# Reviewing a minibinder against a bacterial DUF86 protein

A tryptophan stands out among the lysines and arginines at this site on the target, a bacterial DUF86 domain-containing protein. The designs made against it were 74-residue minibinders. All structures and binding effects described here were inferred by computation, not observed.

Target sequence: MLRDSATLLDMLKAARLAVEFREGMDKGAFLNDPKTQSAILHQLLVLGEAAKRLSQEFREQHQKILWKKITGMRDKLIHEYDNVDLDEVWKTARSDIPRLIKQLEPLAPSKEENEP

Starting binder: SDPMIRINQRLRRATMAKIDKRKAEYAAKAAAGPAGGVTEEELDGMEDEIDKLEVEAHKYKQMIERLERAKAAQ

Computed backbone of the complex, before any changes:
Amino acid sequence: MLRDSATLLDMLKAARLAVEFREGMDKGAFLNDPKTQSAILHQLLVLGEAAKRLSQEFREQHQKILWKKITGMRDKLIHEYDNVDLDEVWKTARSDIPRLIKQLEPLAPSKEENEP
Amino acid sequence: SDPMIRINQRLRRATMAKIDKRKAEYAAKAAAGPAGGVTEEELDGMEDEIDKLEVEAHKYKQMIERLERAKAAQ
Repeated sequence: MLRDSATLLDMLKAARLAVEFREGMDKGAFLNDPKTQSAILHQLLVLGEAAKRLSQEFREQHQKILWKKITGMRDKLIHEYDNVDLDEVWKTARSDIPRLIKQLEPLAPSKEENEP
Repeated sequence: SDPMIRINQRLRRATMAKIDKRKAEYAAKAAAGPAGGVTEEELDGMEDEIDKLEVEAHKYKQMIERLERAKAAQ
């Protein structure tokens, strides 16, 4: 569906930004950088919200992707406003998000700015 | 220089050496990949250990900087 395609592009944009914001940073630096912490957390929240917008039909067709983990990640990471688990945020951006990008890229539409 | 600065510098260097060794081991495992029986779980565990050492090394860096600021204020 066209809506699922747009949602996938939203997911990829957020996921790629989370990876980009972590790039070149070790965990020690991350834990001491509230600006980067906030930026990555925001992108993980955008990613999880976008995943909730995907149709159930689409998610059922692509069950190798752990959809409940992605949507639940958002809820878990921001459940307590002042007590975000920064270790989990870091590990997600380090490992889970790059793997998700590889899974999502084959499913996303090509750029569609070609108007006849 | 200041004995407390020197102690933290030595601890940081030792920790950085451990990080370098673990990163080399990770690179070899990652290159072997699934064909060599290496799982994502194993690689994640190796990265977790590297992360712990990087946090430790950053702690020594921060202590050195704090001690240097205190020395400069004298």

In the starting model, the binder's second helix presented acidic side chains to target Trp90, Lys91, Arg94, Ser95 and Arg99, then continued across the stretch from Asp26 to Asn32. Each candidate carried binder substitutions made on the best design so far, called the reference, and was compared with it.

## 1. Glutamate 47 to glutamine, aspartate 51 to lysine

These substitutions were predicted to hurt binding severely. Both acids had formed salt bridges with target Arg94, and Asp51 had also touched target Lys27 and hydrogen-bonded to Trp90. The candidate could not be placed reliably. Lysine facing a basic patch probably invited repulsion, though neither change was tested alone.

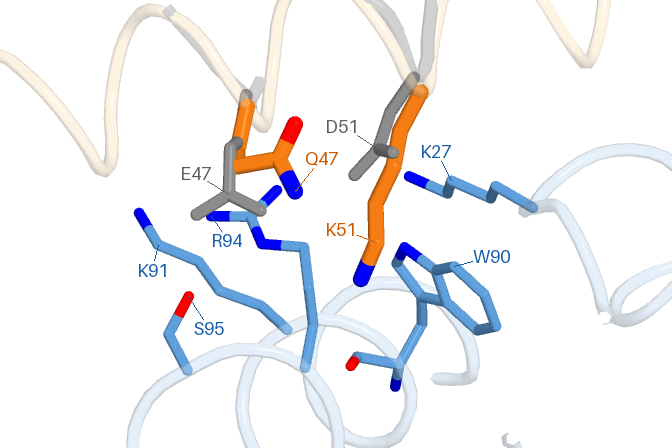
Binder Gln47 and Lys51 overlaid on the reference pose near target Trp90 and Arg94, with old side chains gray, new ones orange and target residues blue. Only one of the repeated predictions is pictured each time, with dashes for its possible hydrogen bonds; the text follows the consensus of the predictions, so the two can differ.

## 2. Glutamate 40 and aspartate 51 to tryptophan

The binder bearing both tryptophans fell far short of the reference in prediction, and its position was uncertain. Glu40 had paired with target Arg99, and Asp51 with Arg94. Bulky, neutral rings cannot form those salt bridges and may also have crowded the interface.

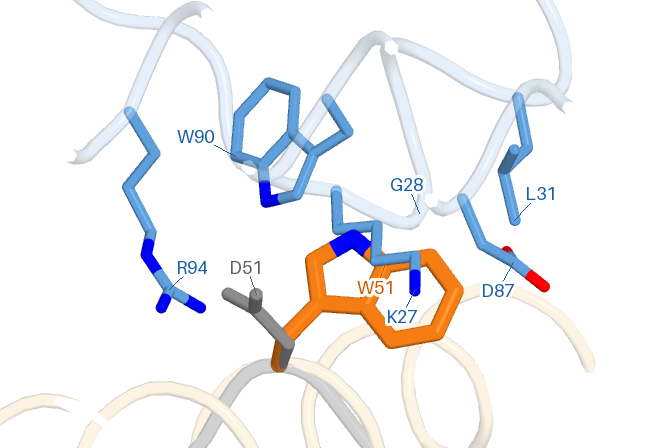
Binder Trp51 overlaid on the reference pose near target Lys27, Trp90 and Arg94.

## 3. Glutamate 54 to asparagine

Against the target, this candidate was predicted to perform far worse than the reference. Glu54 had rested against target Asp26, so removing its charge might have eased repulsion. Instead, no dependable binding arrangement emerged, a result the contacts did not explain.

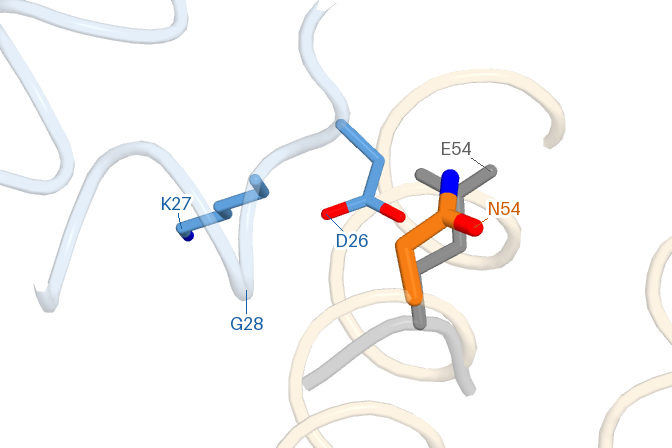
Binder Asn54 overlaid on the reference pose near target Asp26 and Lys27.

## 4. Glutamate 40 to aspartate, histidine 58 to asparagine

The computed outcome was a greatly destabilized complex with no clear geometry. Glu40 had reached target Arg99, while His58 had covered target Gly28 and Ala29 and hydrogen-bonded to Asn32. Both replacements were smaller, so either may have fallen short of its partners.

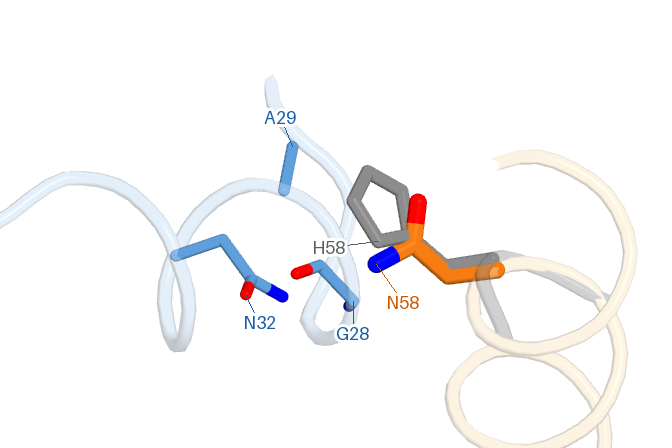
Binder Asn58 overlaid on the reference pose near target Gly28, Ala29 and Asn32.

## 5. Glutamate 47 to leucine

This substitution was predicted to help binding. Leucine gave up the salt bridge to target Arg94 but still lay against that residue, and binder Glu54 gained a hydrogen bond to the backbone of target Lys27. A nonpolar neighbor may have suited the arginine's hydrocarbon stem, with binder Asp48 and Asp51 already balancing its charge. This candidate became the reference.

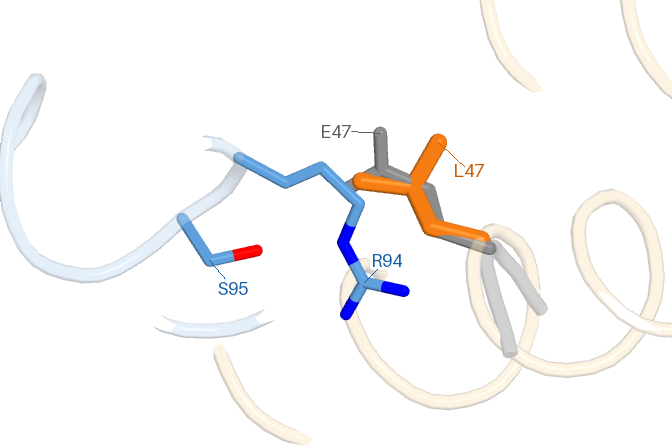
Glutamate 47 to leucine beside target Arg94 and Ser95.

## 6. Leucine 43 to aspartate

The binder bearing Asp43 performed about like the reference in prediction. Leu43, on the second helix, had made no lasting target contact. Aspartate added a salt bridge to target Arg99, but binder Glu54 lost its hydrogen bond to the Lys27 backbone. The effects may have canceled, and Leu43 stayed.

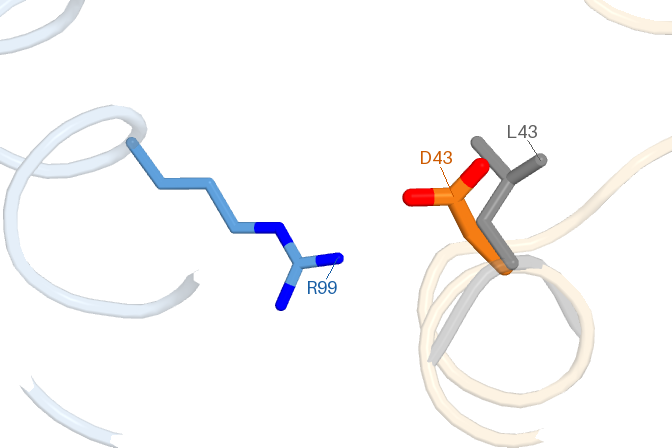
Leucine 43 to aspartate beside target Arg99.

## 7. Histidine 58 to glutamate

Against the target, the Glu58 candidate was computed to do far worse and could not be positioned with confidence. Histidine had lain over target Gly28, Ala29 and Asn32, hydrogen-bonding to the last. A flexible, charged side chain was probably a poor replacement for a ring on that surface.

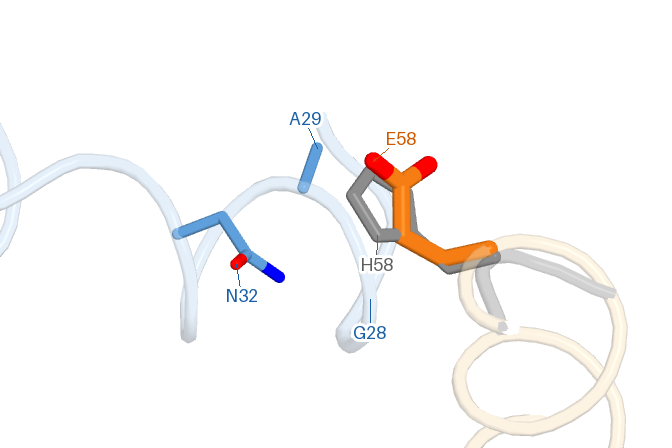
Binder Glu58 overlaid on the reference pose near target Gly28, Ala29 and Asn32.

## 8. Glutamate 40 to lysine, histidine 58 to glutamate

The pair sharply destabilized the modelled complex, leaving its arrangement unresolved. Lysine put a positive charge where Glu40 had paired with target Arg99. Since Glu58 alone had already caused a large loss, any added cost of Lys40 remained unknown.

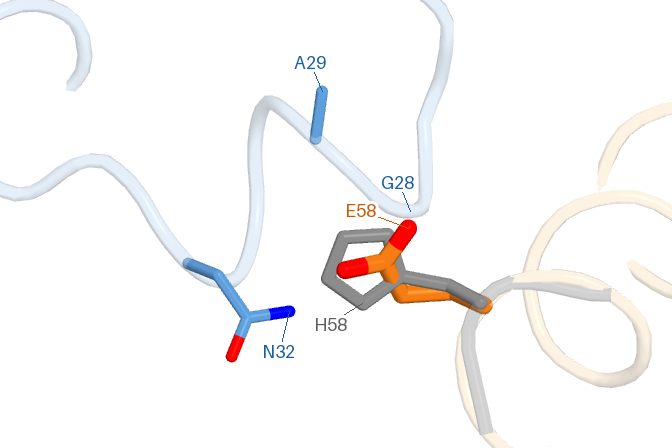
Binder Glu58 from this pair, overlaid on the reference pose near target Gly28, Ala29 and Asn32.

## 9. Leucine 47 to aspartate, glutamine 62 to threonine

Predicted binding suffered badly, and no trustworthy placement was found. Aspartate removed leucine's nonpolar contact with target Arg94, while threonine may have been too short to keep Gln62's hydrogen bond to target Asn32. Either could have been responsible.

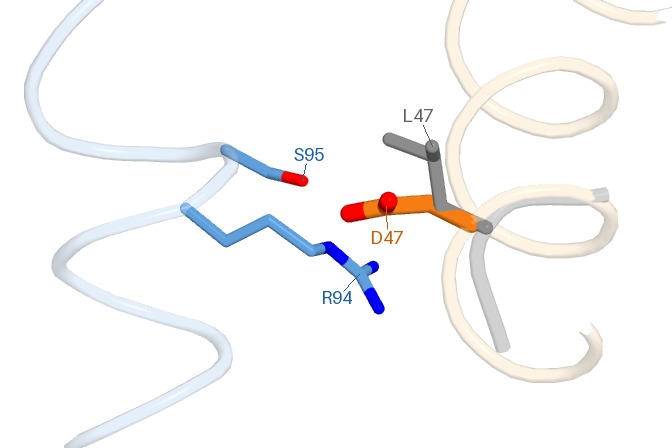
Binder Asp47 overlaid on the reference pose near target Arg94 and Ser95.

## 10. Leucine 47 to tyrosine, valine 55 to tryptophan

The binder bearing these aromatics was predicted to underperform the reference by a wide margin. Leu47 had fitted against target Arg94, and Val55 against Lys27. The larger rings may not have had room, but the complex was too uncertain to confirm a clash.

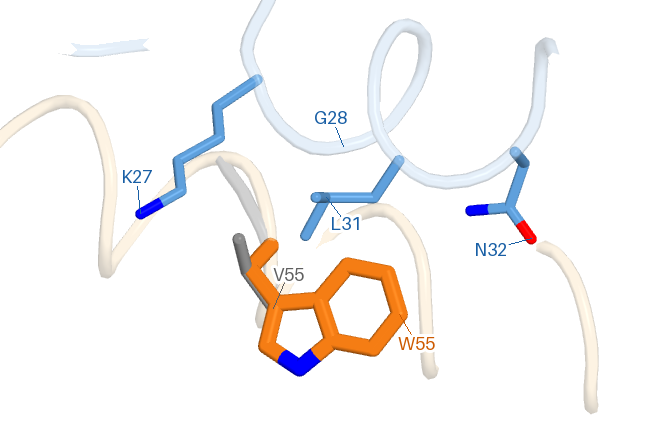
Binder Trp55 overlaid on the reference pose near target Lys27, Gly28 and Leu31.

## 11. Leucine 47 to proline

Against the target, the proline candidate fared far worse in prediction, with no settled orientation. Leucine had met target Arg94 from within the second helix. Proline lacks the backbone amide hydrogen that a helix relies on, so it probably disturbed neighboring contact residues too.

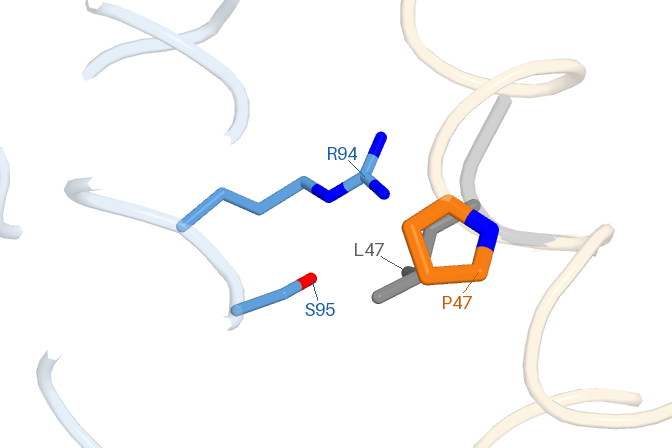
Binder Pro47 overlaid on the reference pose near target Arg94 and Ser95.

## 12. Aspartate 51 to tryptophan, glutamine 62 to serine

The predicted outcome was a much less stable, poorly defined complex. Tryptophan could not reproduce Asp51's polar bonds to target Trp90 and Arg94, and serine had less reach toward Asn32. Every replacement of Asp51 had accompanied a large loss, though always alongside another substitution.

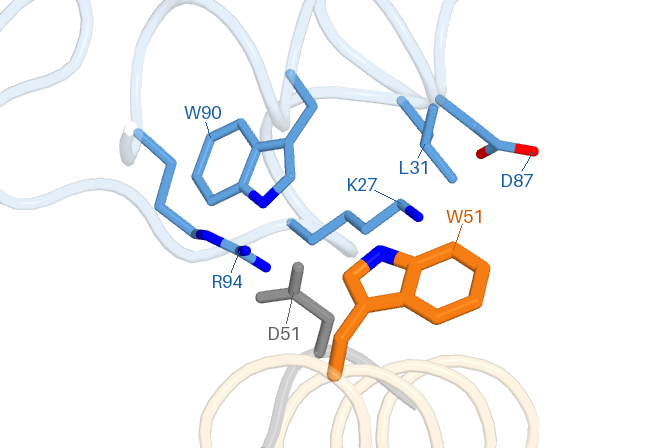
Binder Trp51 overlaid on the reference pose near target Asp87, Trp90 and Arg94.

## 13. Leucine 47 to glutamate, aspartate 48 to glutamine

Together these were computed to weaken binding greatly, leaving no credible placement. Position 47 returned to its less favored starting residue, and glutamine removed the charge that had linked Asp48 to target Lys91 and Arg94. Both plausibly contributed.

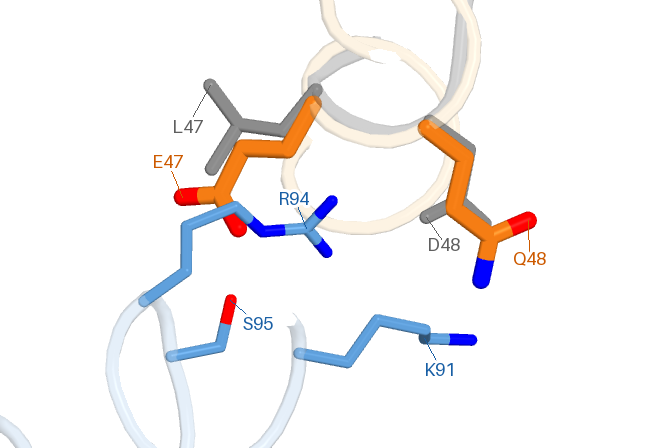
Binder Glu47 and Gln48 overlaid on the reference pose near target Lys91 and Arg94.

## 14. Aspartate 48 to glutamine, histidine 58 to serine

The binder bearing this pair trailed far behind the reference in prediction, and where it sat was unclear. It lacked both Asp48's charge beside target Lys91 and Arg94 and the ring over Gly28 and Ala29. Their separate costs could not be distinguished.

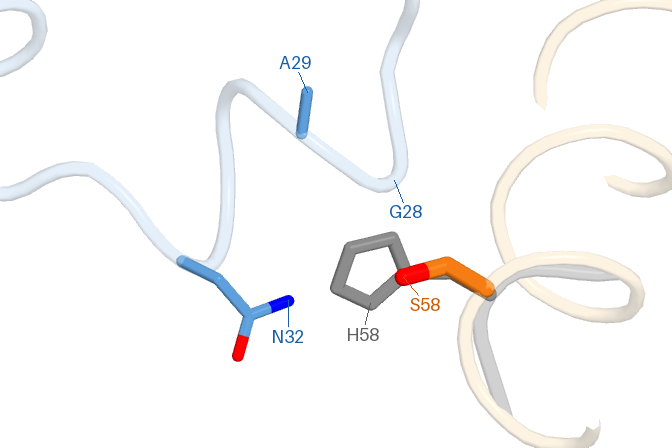
Binder Ser58 overlaid on the reference pose near target Gly28, Ala29 and Asn32.

## 15. Glutamate 40 to histidine, aspartate 48 to asparagine

Against the target, this candidate's predicted performance was far worse. His40 only grazed target Arg99, where glutamate had formed a salt bridge. Asn48 hydrogen-bonded to target Arg94 but lost aspartate's ionic links to it and Lys91. This suggested that polarity could not stand in for negative charge at one or both positions.

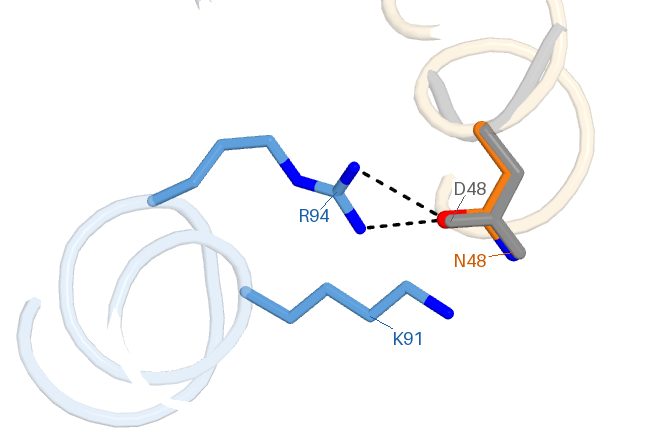
Aspartate 48 to asparagine beside target Lys91 and Arg94.

## 16. Alanine 17 to lysine, histidine 58 to tyrosine

These substitutions stabilized the modelled complex. Tyr58 lay across target Gly28, Ala29 and Asn32 without histidine's hydrogen bond to Asn32. Glycine and alanine leave the backbone accessible, which may have suited a broader ring. Position 17, on the first helix, had no persistent target contact before or after, making tyrosine the likelier cause, although it was not tested alone. Both were carried into the new reference.

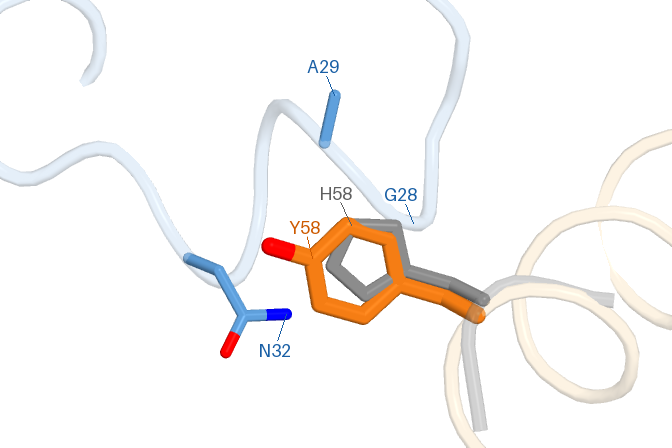
Histidine 58 to tyrosine beside target Gly28, Ala29 and Asn32.

## 17. Leucine 47 to valine, glutamine 62 to phenylalanine

This pair was predicted to damage binding heavily and gave no reliable fit. Valine is shorter than leucine and less suited to a helix, so it may have met target Arg94 less well. Phenylalanine could not supply glutamine's hydrogen bond to target Asn32.

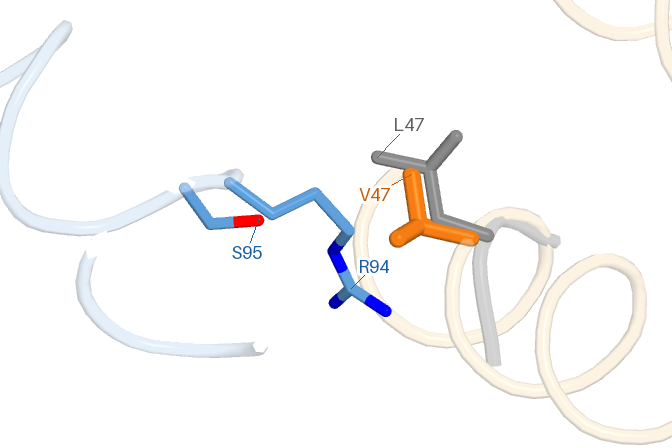
Binder Val47 overlaid on the reference pose near target Arg94 and Ser95.

## 18. Glutamate 40 to serine, valine 55 to methionine

The binder bearing Ser40 and Met55 was computed to do much worse than the reference. Methionine kept valine's contact with target Lys27 and also reached Leu31. However, serine merely brushed target Arg99, and binder Gln62 lost its hydrogen bond to Asn32. The added nonpolar contact apparently did not offset the missing salt bridge and hydrogen bond.

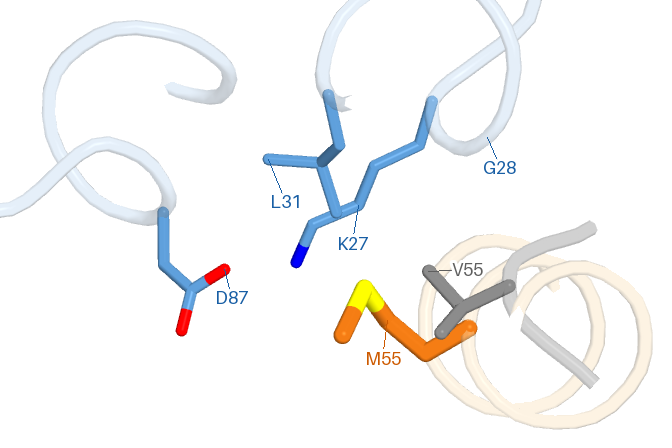
Valine 55 to methionine beside target Lys27 and Leu31.

## 19. Tyrosine 58 to glycine

Against the target, the glycine candidate was predicted to perform far worse. Tyrosine's contacts with target Gly28, Ala29 and Asn32 disappeared, as did the hydrogen bond from binder Glu54 to the Lys27 backbone. This supported a role for the ring, although glycine may also have loosened the helix.

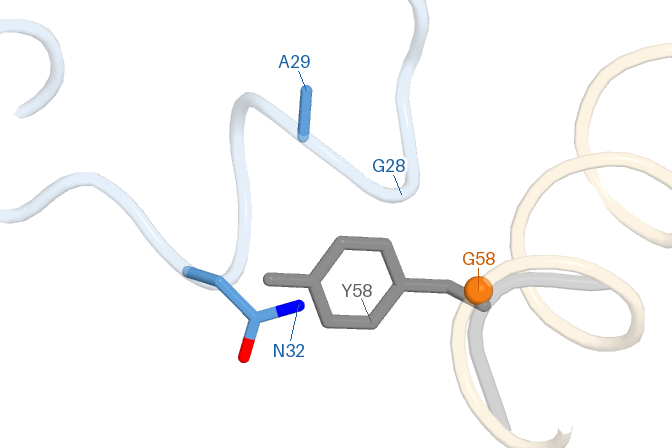
Tyrosine 58 to glycine beside target Gly28, Ala29 and Asn32.

## What this target wants from a binder

Candidate 16 was the best overall, carrying alanine 17 to lysine, glutamate 47 to leucine and histidine 58 to tyrosine. It was predicted to bind far better than the starting design, and its interface was modelled with confidence.

Final binder: SDPMIRINQRLRRATMKKIDKRKAEYAAKAAAGPAGGVTEEELDGMLDEIDKLEVEAYKYKQMIERLERAKAAQ

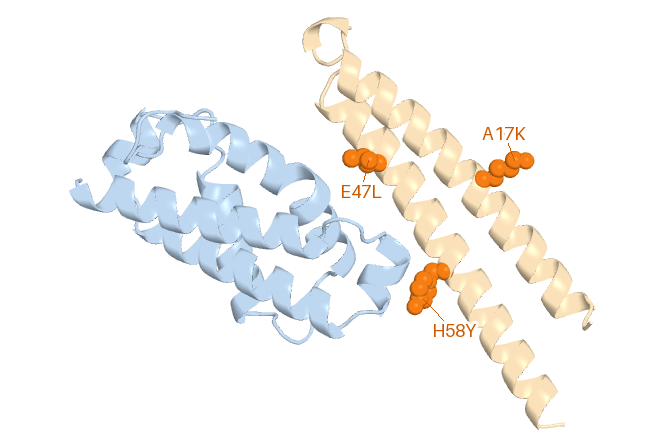
The final complex, with the target pale blue, the binder pale orange and side chains that differ from the start as orange spheres.

The predictions favored a single contact helix with acids facing the target's basic patch. Binder Glu40 and Asp44 paired with target Arg99, Asp48 with Lys91 and Arg94, and Asp51 with Arg94 while also hydrogen-bonding to Trp90. Support for these acids was collective, since Asp44 was never varied and the others changed only in double substitutions. At binder position 47, leucine against target Arg94 was preferred to another salt bridge.

Farther along the binder, the predictions favored an aromatic ring at 58, over target Gly28, Ala29 and Asn32, and glutamate over asparagine at 54 despite nearby target Asp26. Compact Val55 against target Lys27 and hydrogen-bonding Gln62 beside Asn32 were also retained, though neither was probed alone.

The clearest choices to avoid, each predicted to weaken binding greatly by itself, were proline at 47, asparagine at 54, and glutamate or glycine at 58. Paired substitutions also argued, less directly, against removing the negative charge at 40, 48 or 51, enlarging Val55 or replacing Gln62.